# Reading a minibinder interface one mutation at a time

Our target was a helix-turn-helix domain protein from Pseudonocardiaceae.

Target sequence: MPHSDPEIARAVEEFALSLRRARREAGEPSLRELAHRTRPRGSISTFQRAFAGSALPSWDTVDALLRAGLGQPAGQVDAVWRPRWIVVKDLLSPLGGSATSGRSAPVLSLAAATGRRWSA

Starting minibinder: MTEEDVREIFRFVIRLLRRARSARVYRRLLRQARSFYEHFAEAFRRERGREPSEEDFRRFIREVAREA

This is the structural model for those sequences.
């Protein structure tokens, strides 16, 4: 999808918020310092856009930012951040296929917890 | 993957579910979240030594949703 979809923009914004929280927890290093730590994988402008939430960064950018920039353990990046990124990426670029299984307990529990009612 | 890691994944997913404004995006997010259930079950088995029940997962999700 080459156009911005407001629903998908919200998911990108949530991912960016998670990145900004991680930056704060790491002592809020400057964009200049992050670019230095991640060279040549990252840049000031790339990280500025990632934190602003204007677009979903490439996985390579996110990986470099978290590991080399923010000092996160590789295990946590792979276990937590990659799944978060994939969730958002799949909204942007669905892989296709219609493998729908019936409703399962996890789906029903999540639906109940969010309390959403839908009308067309 | 630890129980805390699984909690962080579901916390993020729940935030997205709450912000979704169309049924299409909401259903897609639910389908994605289903793929993480096995991570919850594996962590639960490791920590508690038994299979999680539907009530165990419901309780887990309620707790995470309260935190999200």
């Amino acid at each position: 999808m080459p156009h911005s979809d407001p629903e998908i923009a919200r998911a990108v914004e949530e991912f960016a918020l998670s990145l900004r929280r991680a930056r704060r927890e790491a002592g809020e290093p400057s964009l200049r310092e992050l670019a230095h730590r991640t060279r040549p994988r990252g840049s000031i402008s790339t990280f500025q856009r990632a934190f602003a939430g204007s677009a979903l960064p490439s996985w390579d950018t996110v990986d470099a930012l978290l590991r080399a920039g923010l000092g996160q353990p590789a295990g946590q990046v792979d276990a937590v951040w990659r799944p978060r990124w994939i969730v958002v990426k799949d909204l942007l670029s669905p892989l296709g296929g219609s493998a729908t299984s019936g409703r399962s307990a996890p789906v029903l529990s999540l639906a109940a917890a969010t309390g959403r009612r839908w009308s067309a | 993957m630890t129980e805390e890691d699984v909690r962080e994944i579901f916390r993020f997913v729940i935030r997205l579910l709450r912000r979704a404004r169309s049924a299409r995006v909401y259903r897609r997010l639910l389908r994605q979240a289903r793929s993480f259930y096995e991570h919850f079950a594996e962590a639960f088995r490791r920590e508690r030594g038994r299979e999680p029940s539907e009530e165990d997962f419901r309780r887990f999700i309620r707790e995470v949703a309260r935190e999200a």

Every structure and outcome here reflects a computed view of the interface, and none was measured in a lab.

## 1. Histidine in place of Gln32

We first evaluated histidine in place of Gln32, in the binder's second helix, and the result was predicted to bind more strongly than the start. Glutamine had rested against the target's Asp90 and hydrogen-bonded to it. Histidine did the same and also reached the target's Ile86 and Val87, while binder Arg31 gained a salt bridge to Asp90. The ring probably helped by covering nonpolar surface while keeping the polar bond. This became the working design.

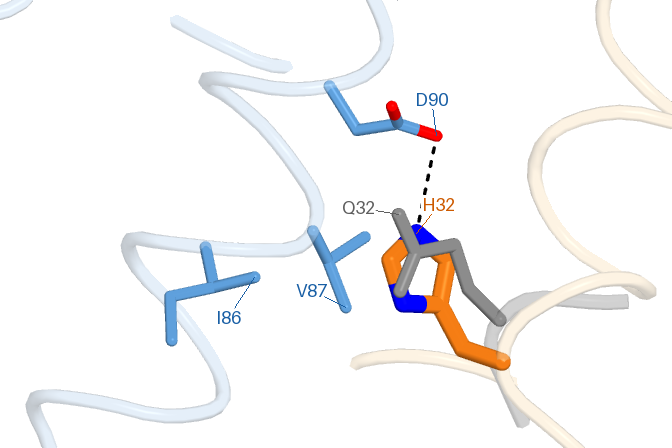
Histidine (orange) in place of Gln32 (gray), with target Ile86, Val87 and Asp90 in blue. These views use one predicted model apiece and draw its polar contacts as dashes; the discussion ignores those that don't recur across predictions.

## 2. Serine in place of Arg19

With serine in place of Arg19, in the binder's first helix, predicted affinity was neither gained nor lost. Arginine had formed a salt bridge with the target's Glu14, whereas serine only grazed the target's Glu7, Arg10 and Arg116. That bridge apparently added little, as often happens where water competes for the charges. We kept arginine.

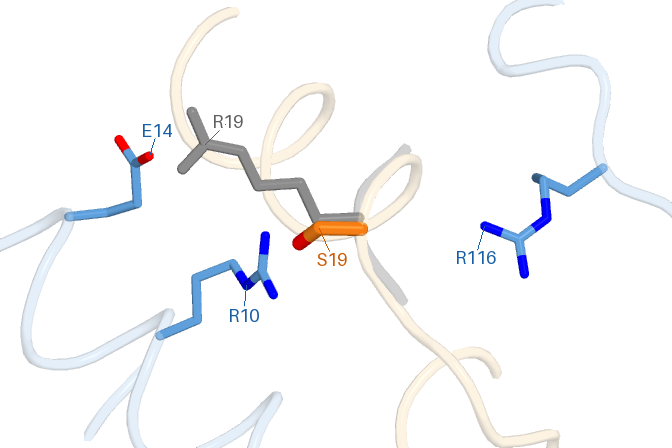
Serine in place of Arg19, with target Arg10, Glu14 and Arg116.

## 3. Glutamate in place of Asp5

Following the mutation to glutamate in place of the binder's Asp5, early in the first helix, modelled binding was weaker. Both side chains lay against the target's Val80 and both carried a negative charge, so the contacts did not explain the loss. Aspartate stayed.

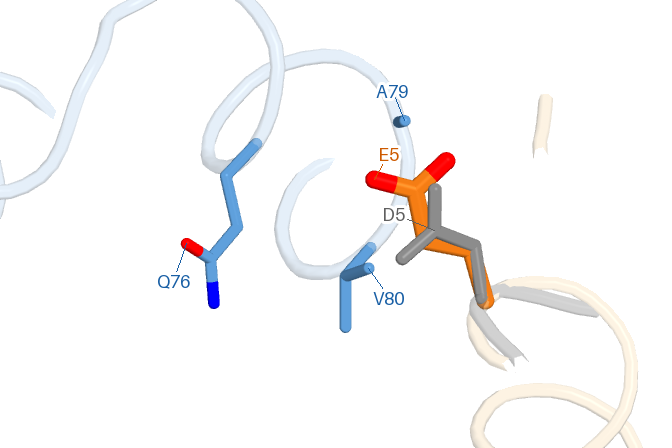
Glutamate in place of binder Asp5, with target Gln76, Ala79 and Val80.

## 4. Glutamine in place of Tyr26

The verdict on glutamine in place of Tyr26, in the binder's second helix, was a predicted improvement. Tyrosine had hydrogen-bonded to the target's Thr114 and Arg116 backbone, and leaned on Arg116 and Trp118. Glutamine kept only the Trp118 contact. Notice that the design improved while losing interactions. Perhaps the bulky ring was awkward to accommodate, though the contacts alone gave no reason. We carried glutamine forward.

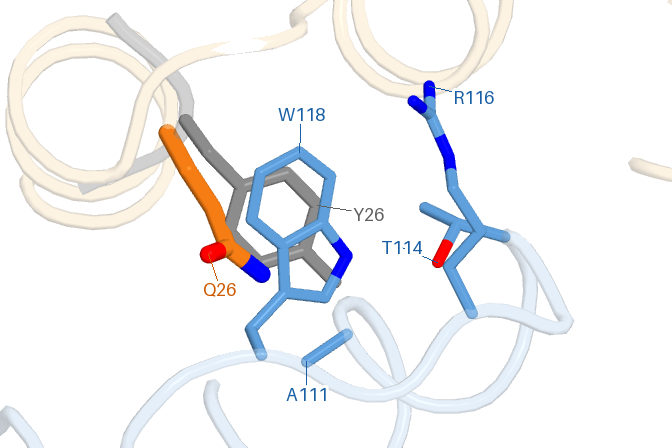
Glutamine in place of Tyr26, with target Ala111, Thr114, Arg116 and Trp118.

## 5. Glutamate in place of Arg27

Computed binding strength with glutamate in place of Arg27, next along the binder's second helix, was higher than for the working design. Arginine had only skimmed the target's Ser119, while glutamate settled against Ala99 in a target loop. Nearby, binder Leu17 traded the target's Thr114 for Trp118, and binder Val25 reached the target's Leu91. Reversing a charge in this arginine-rich stretch may have helped the helix settle, although glutamate formed no salt bridge with the target. It joined the working design.

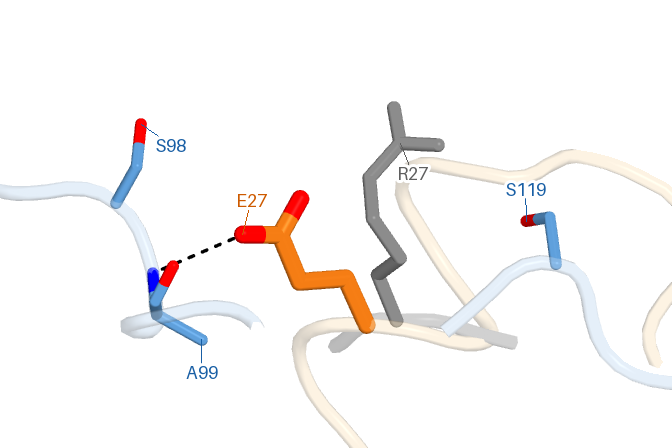
Glutamate in place of Arg27, with target Ser98, Ala99 and Ser119.

## 6. Leucine in place of Glu8

Binding was evaluated for leucine in place of Glu8, in the binder's first helix, which neither helped nor hurt in the prediction. Leucine preserved the contact with the target's Val80 but gave up a salt bridge to its Arg84. Either that bridge was worth little, or shifts elsewhere, such as binder Phe10 meeting target Leu110, made up for it. We retained glutamate.

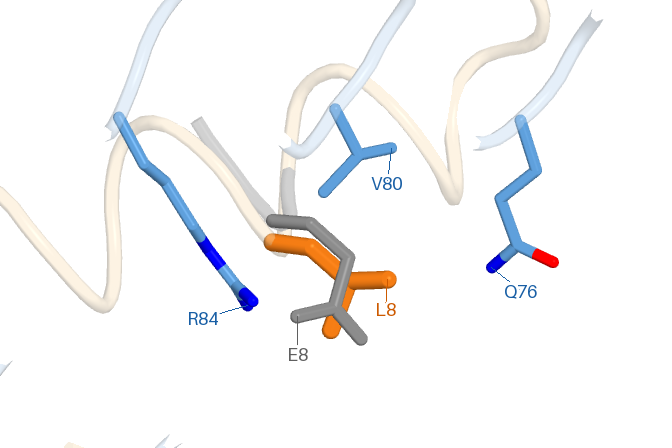
Leucine in place of Glu8, with target Gln76, Val80 and Arg84.

## 7. Aspartate in place of Glu4

We evaluated aspartate in place of Glu4, near the start of the first helix, and this binder was expected to bind about as strongly as the working design. Neither residue held a lasting contact with the target. Binder Arg15 lost its salt bridge to target Glu14 at no evident cost. The working design stood.

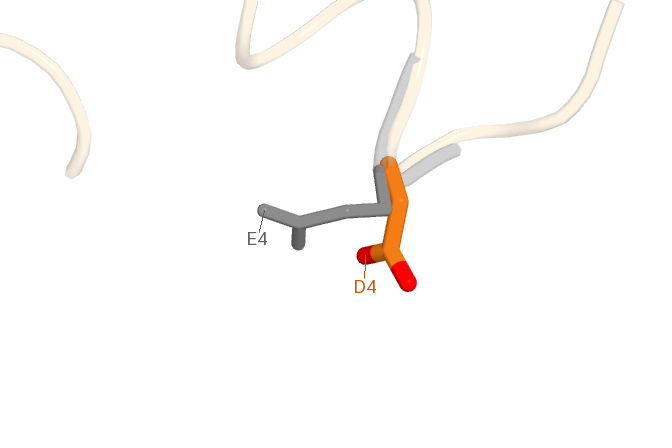
Aspartate in place of Glu4, with no target residue near enough to draw.

## 8. Valine in place of Ile9

With valine in place of Ile9, in the binder's first helix, modelled affinity showed no real gain or loss. Isoleucine had spanned the target's Val80 and Pro83, while valine, one carbon smaller, reached only Pro83. Binder Asp5 meanwhile picked up target Ala79. This nonpolar patch seemed to tolerate a small trim, but isoleucine stayed.

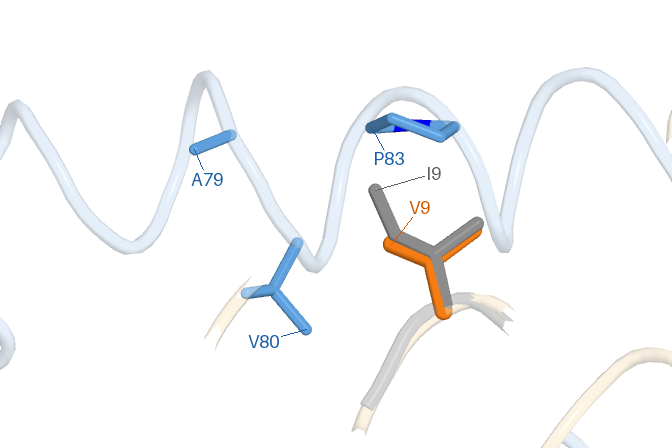
Valine in place of Ile9, with target Ala79, Val80 and Pro83.

## 9. Threonine in place of Val25

Following the mutation to threonine in place of Val25, in the second helix, the binder was predicted to bind far more weakly. Valine had touched the target's Glu7 and Leu91. Threonine added a hydrogen bond to Glu7 but let go of Leu91, and the salt bridges from binder Arg24 to target Asp5 and binder Arg28 to target Asp90 disappeared.

These side chains are nearly the same shape, so polarity was the likely cause: a hydroxyl can cost more to pull from water than its new bond repays. We kept valine.

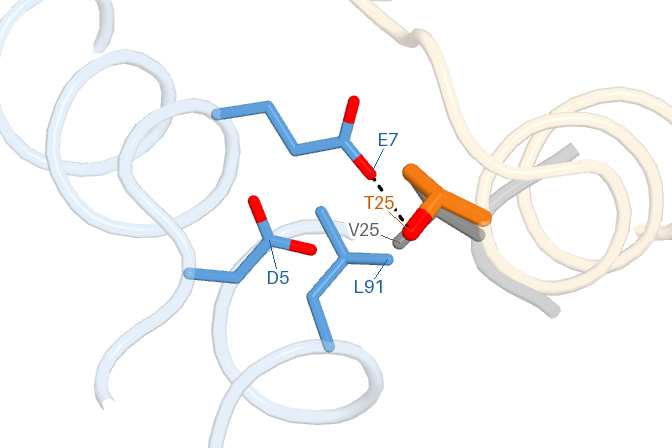
Threonine in place of Val25, with target Asp5, Glu7 and Leu91.

## 10. Serine in place of Arg19

Serine in place of the binder's Arg19, now tried on the updated working design, amounted to a neutral change in predicted binding. This time arginine sat near the like charge of the target's Arg10. Serine removed that pairing and nestled against Arg10, but any relief was apparently small or offset by losses elsewhere, including binder Arg24's bridge to target Asp5. Arginine remained.

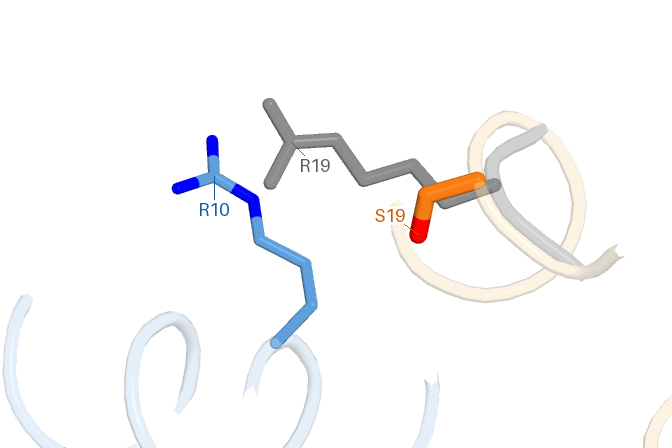
Serine in place of Arg19, with target Arg10.

## 11. Leucine in place of Asp5

Predicted binding strength with leucine in place of the binder's Asp5 was far lower than for the working design. Leucine kept the contact with the target's Val80 and even added Gln76, so its own contacts did not explain the drop. Together with step 3, this suggested that the position suited a short, polar side chain, since extra length hurt and nonpolar bulk hurt more. We stayed with aspartate.

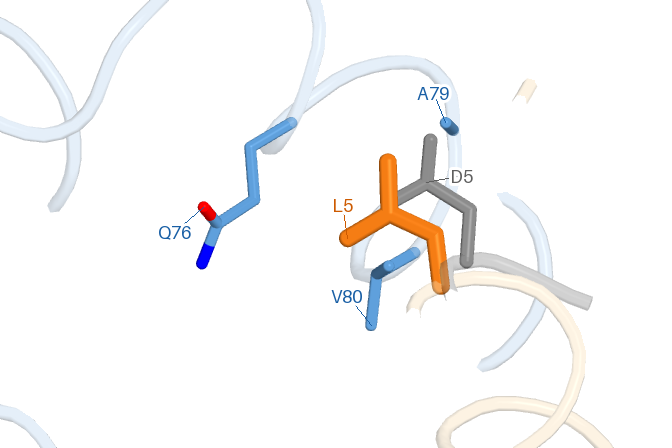
Leucine in place of binder Asp5, with target Gln76, Ala79 and Val80.

## 12. Leucine in place of Ile14

Binding was computed for leucine in place of Ile14, in the binder's first helix, and the mutation neither helped nor hurt. Both isomers sat against the target's Leu110, which suggested that nonpolar bulk mattered more there than where the chain branched. Isoleucine kept its place.

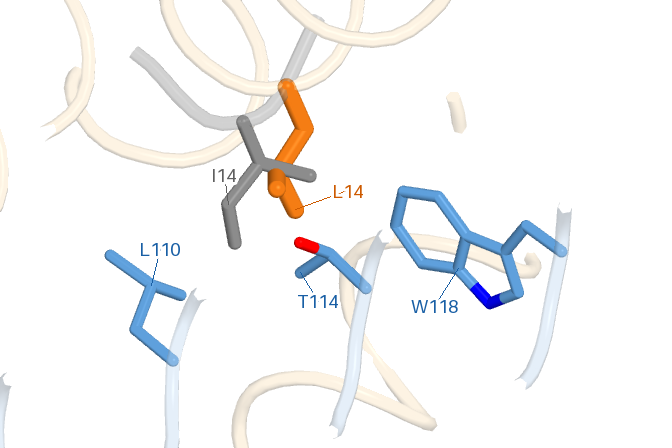
Leucine in place of Ile14, with target Leu110, Thr114 and Trp118.

## 13. Phenylalanine in place of Tyr37

We evaluated phenylalanine in place of Tyr37, in the second helix, and this binder was predicted to bind about as strongly as the working design. The ring still lay on the target's Pro106 and now also met its Leu110, while binder Phe57 lost touch with target Ser109. The hydroxyl seemed dispensable, but removing it brought no advantage, so tyrosine stayed.

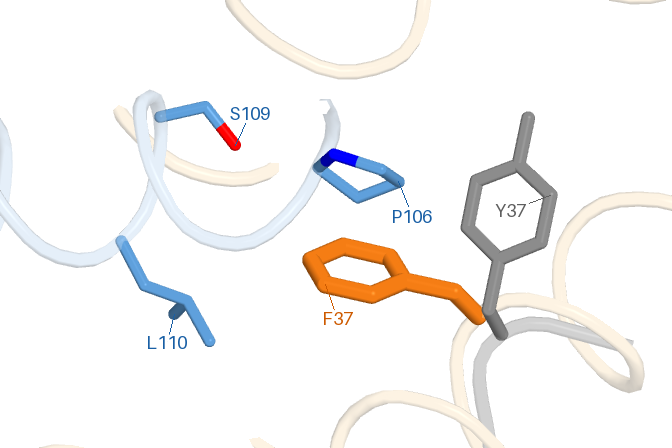
Phenylalanine in place of Tyr37, with target Pro106, Ser109 and Leu110.

## 14. Arginine in place of Ala20

As a result of putting arginine in place of Ala20, in the loop between the binder's first two helices, much predicted affinity was lost. Alanine had made a backbone hydrogen bond with the target's Arg116. Arginine lost it and lay against the target's Glu7 instead, and binder Arg28's bridge to target Asp90 broke. A long, positive side chain near Arg116 may have pushed the loop out of position. We kept alanine.

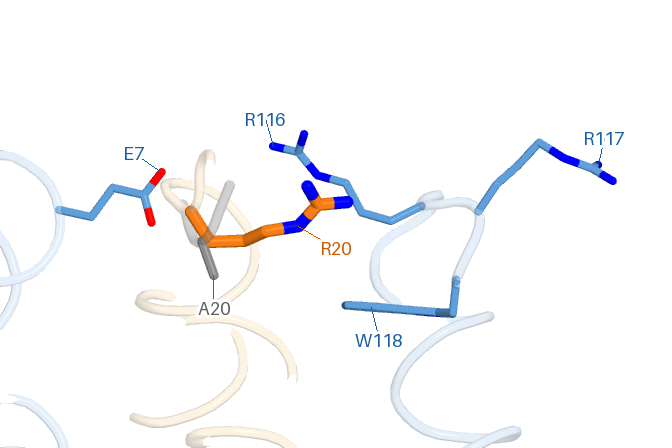
Arginine in place of Ala20, with target Glu7, Arg116, Arg117 and Trp118.

## 15. Glutamine in place of Ile61

Following the mutation to glutamine in place of Ile61, in the binder's third helix, computed binding was weaker. Isoleucine had covered the target's Ser109 and Leu110. Glutamine hydrogen-bonded to the Ser109 backbone and reached target Ala113, but it left Leu110, as did binder Ile14 and Leu17. The new polar bond probably could not repay uncovering that leucine. Isoleucine was retained.

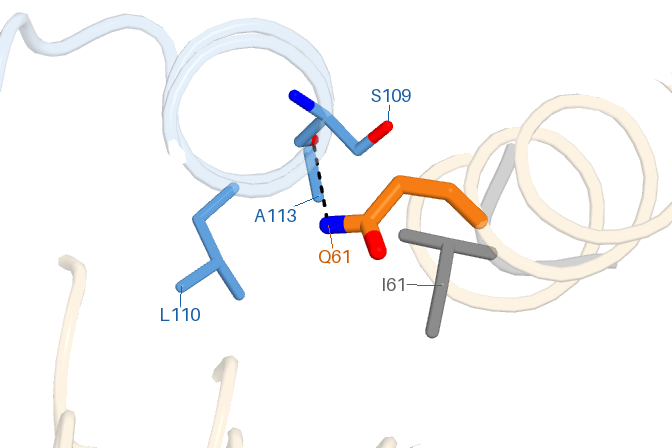
Glutamine in place of Ile61, with target Ser109, Leu110 and Ala113.

## 16. Valine in place of Leu16

The verdict on valine in place of Leu16, in the binder's first helix, was a large predicted setback. Both residues touched the target's Ala11 and Glu14, but the neighboring binder Leu17 lost the target's Leu110 and Trp118. Valine is shorter and less comfortable in a helix, so it may have changed how this whole segment sat. We kept leucine.

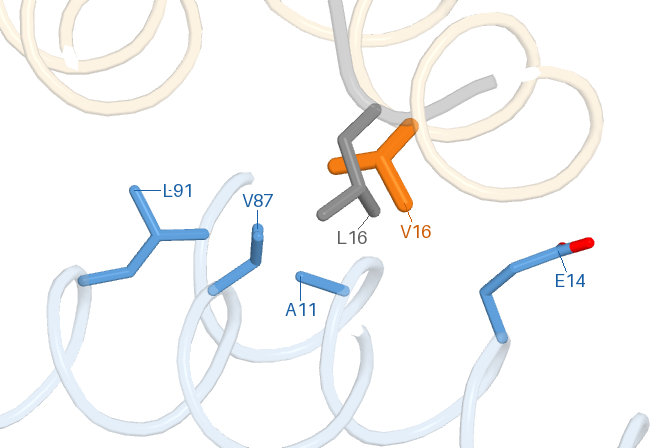
Valine in place of Leu16, with target Ala11, Glu14, Val87 and Leu91.

## What this target wants from a binder

The best design carried histidine in place of Gln32, glutamine in place of Tyr26 and glutamate in place of Arg27. It was predicted to bind far better than the start, with a confidently modelled interface.

Final sequence: MTEEDVREIFRFVIRLLRRARSARVQERLLRHARSFYEHFAEAFRRERGREPSEEDFRRFIREVAREA

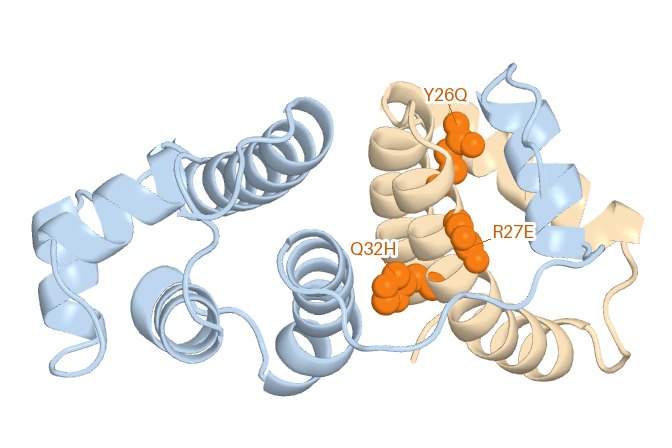
The final complex, with the target in pale blue, the binder in pale orange and the side chains changed from the start as orange spheres.

So what did the predictions favor? First, they favored nonpolar cover for the target's Leu110, supplied by binder Ile14, Leu17, Leu30 and Ile61. They also preferred leucine at binder position 16, against target Ala11 and Glu14, and valine at 25, against target Glu7 and Leu91. Binder Phe12 and Phe36 lined the target helix running through Pro83 to Val88, though neither was varied, and either tyrosine or phenylalanine at 37 suited target Pro106.

Second, they favored particular polar residues on the binder's second helix: histidine at 32, bonding to target Asp90 while covering Val87, glutamine at 26 beside target Trp118, and glutamate at 27 beside target Ala99. Binder positions 4, 8, 9, 14 and 19 tolerated the mutations tried.

Finally, the predictions argued against polar replacements at binder positions 25 and 61, even ones that added a hydrogen bond. They also disfavored shortening Leu16 to valine, or exchanging the binder's compact Asp5 and Ala20 for bulkier side chains.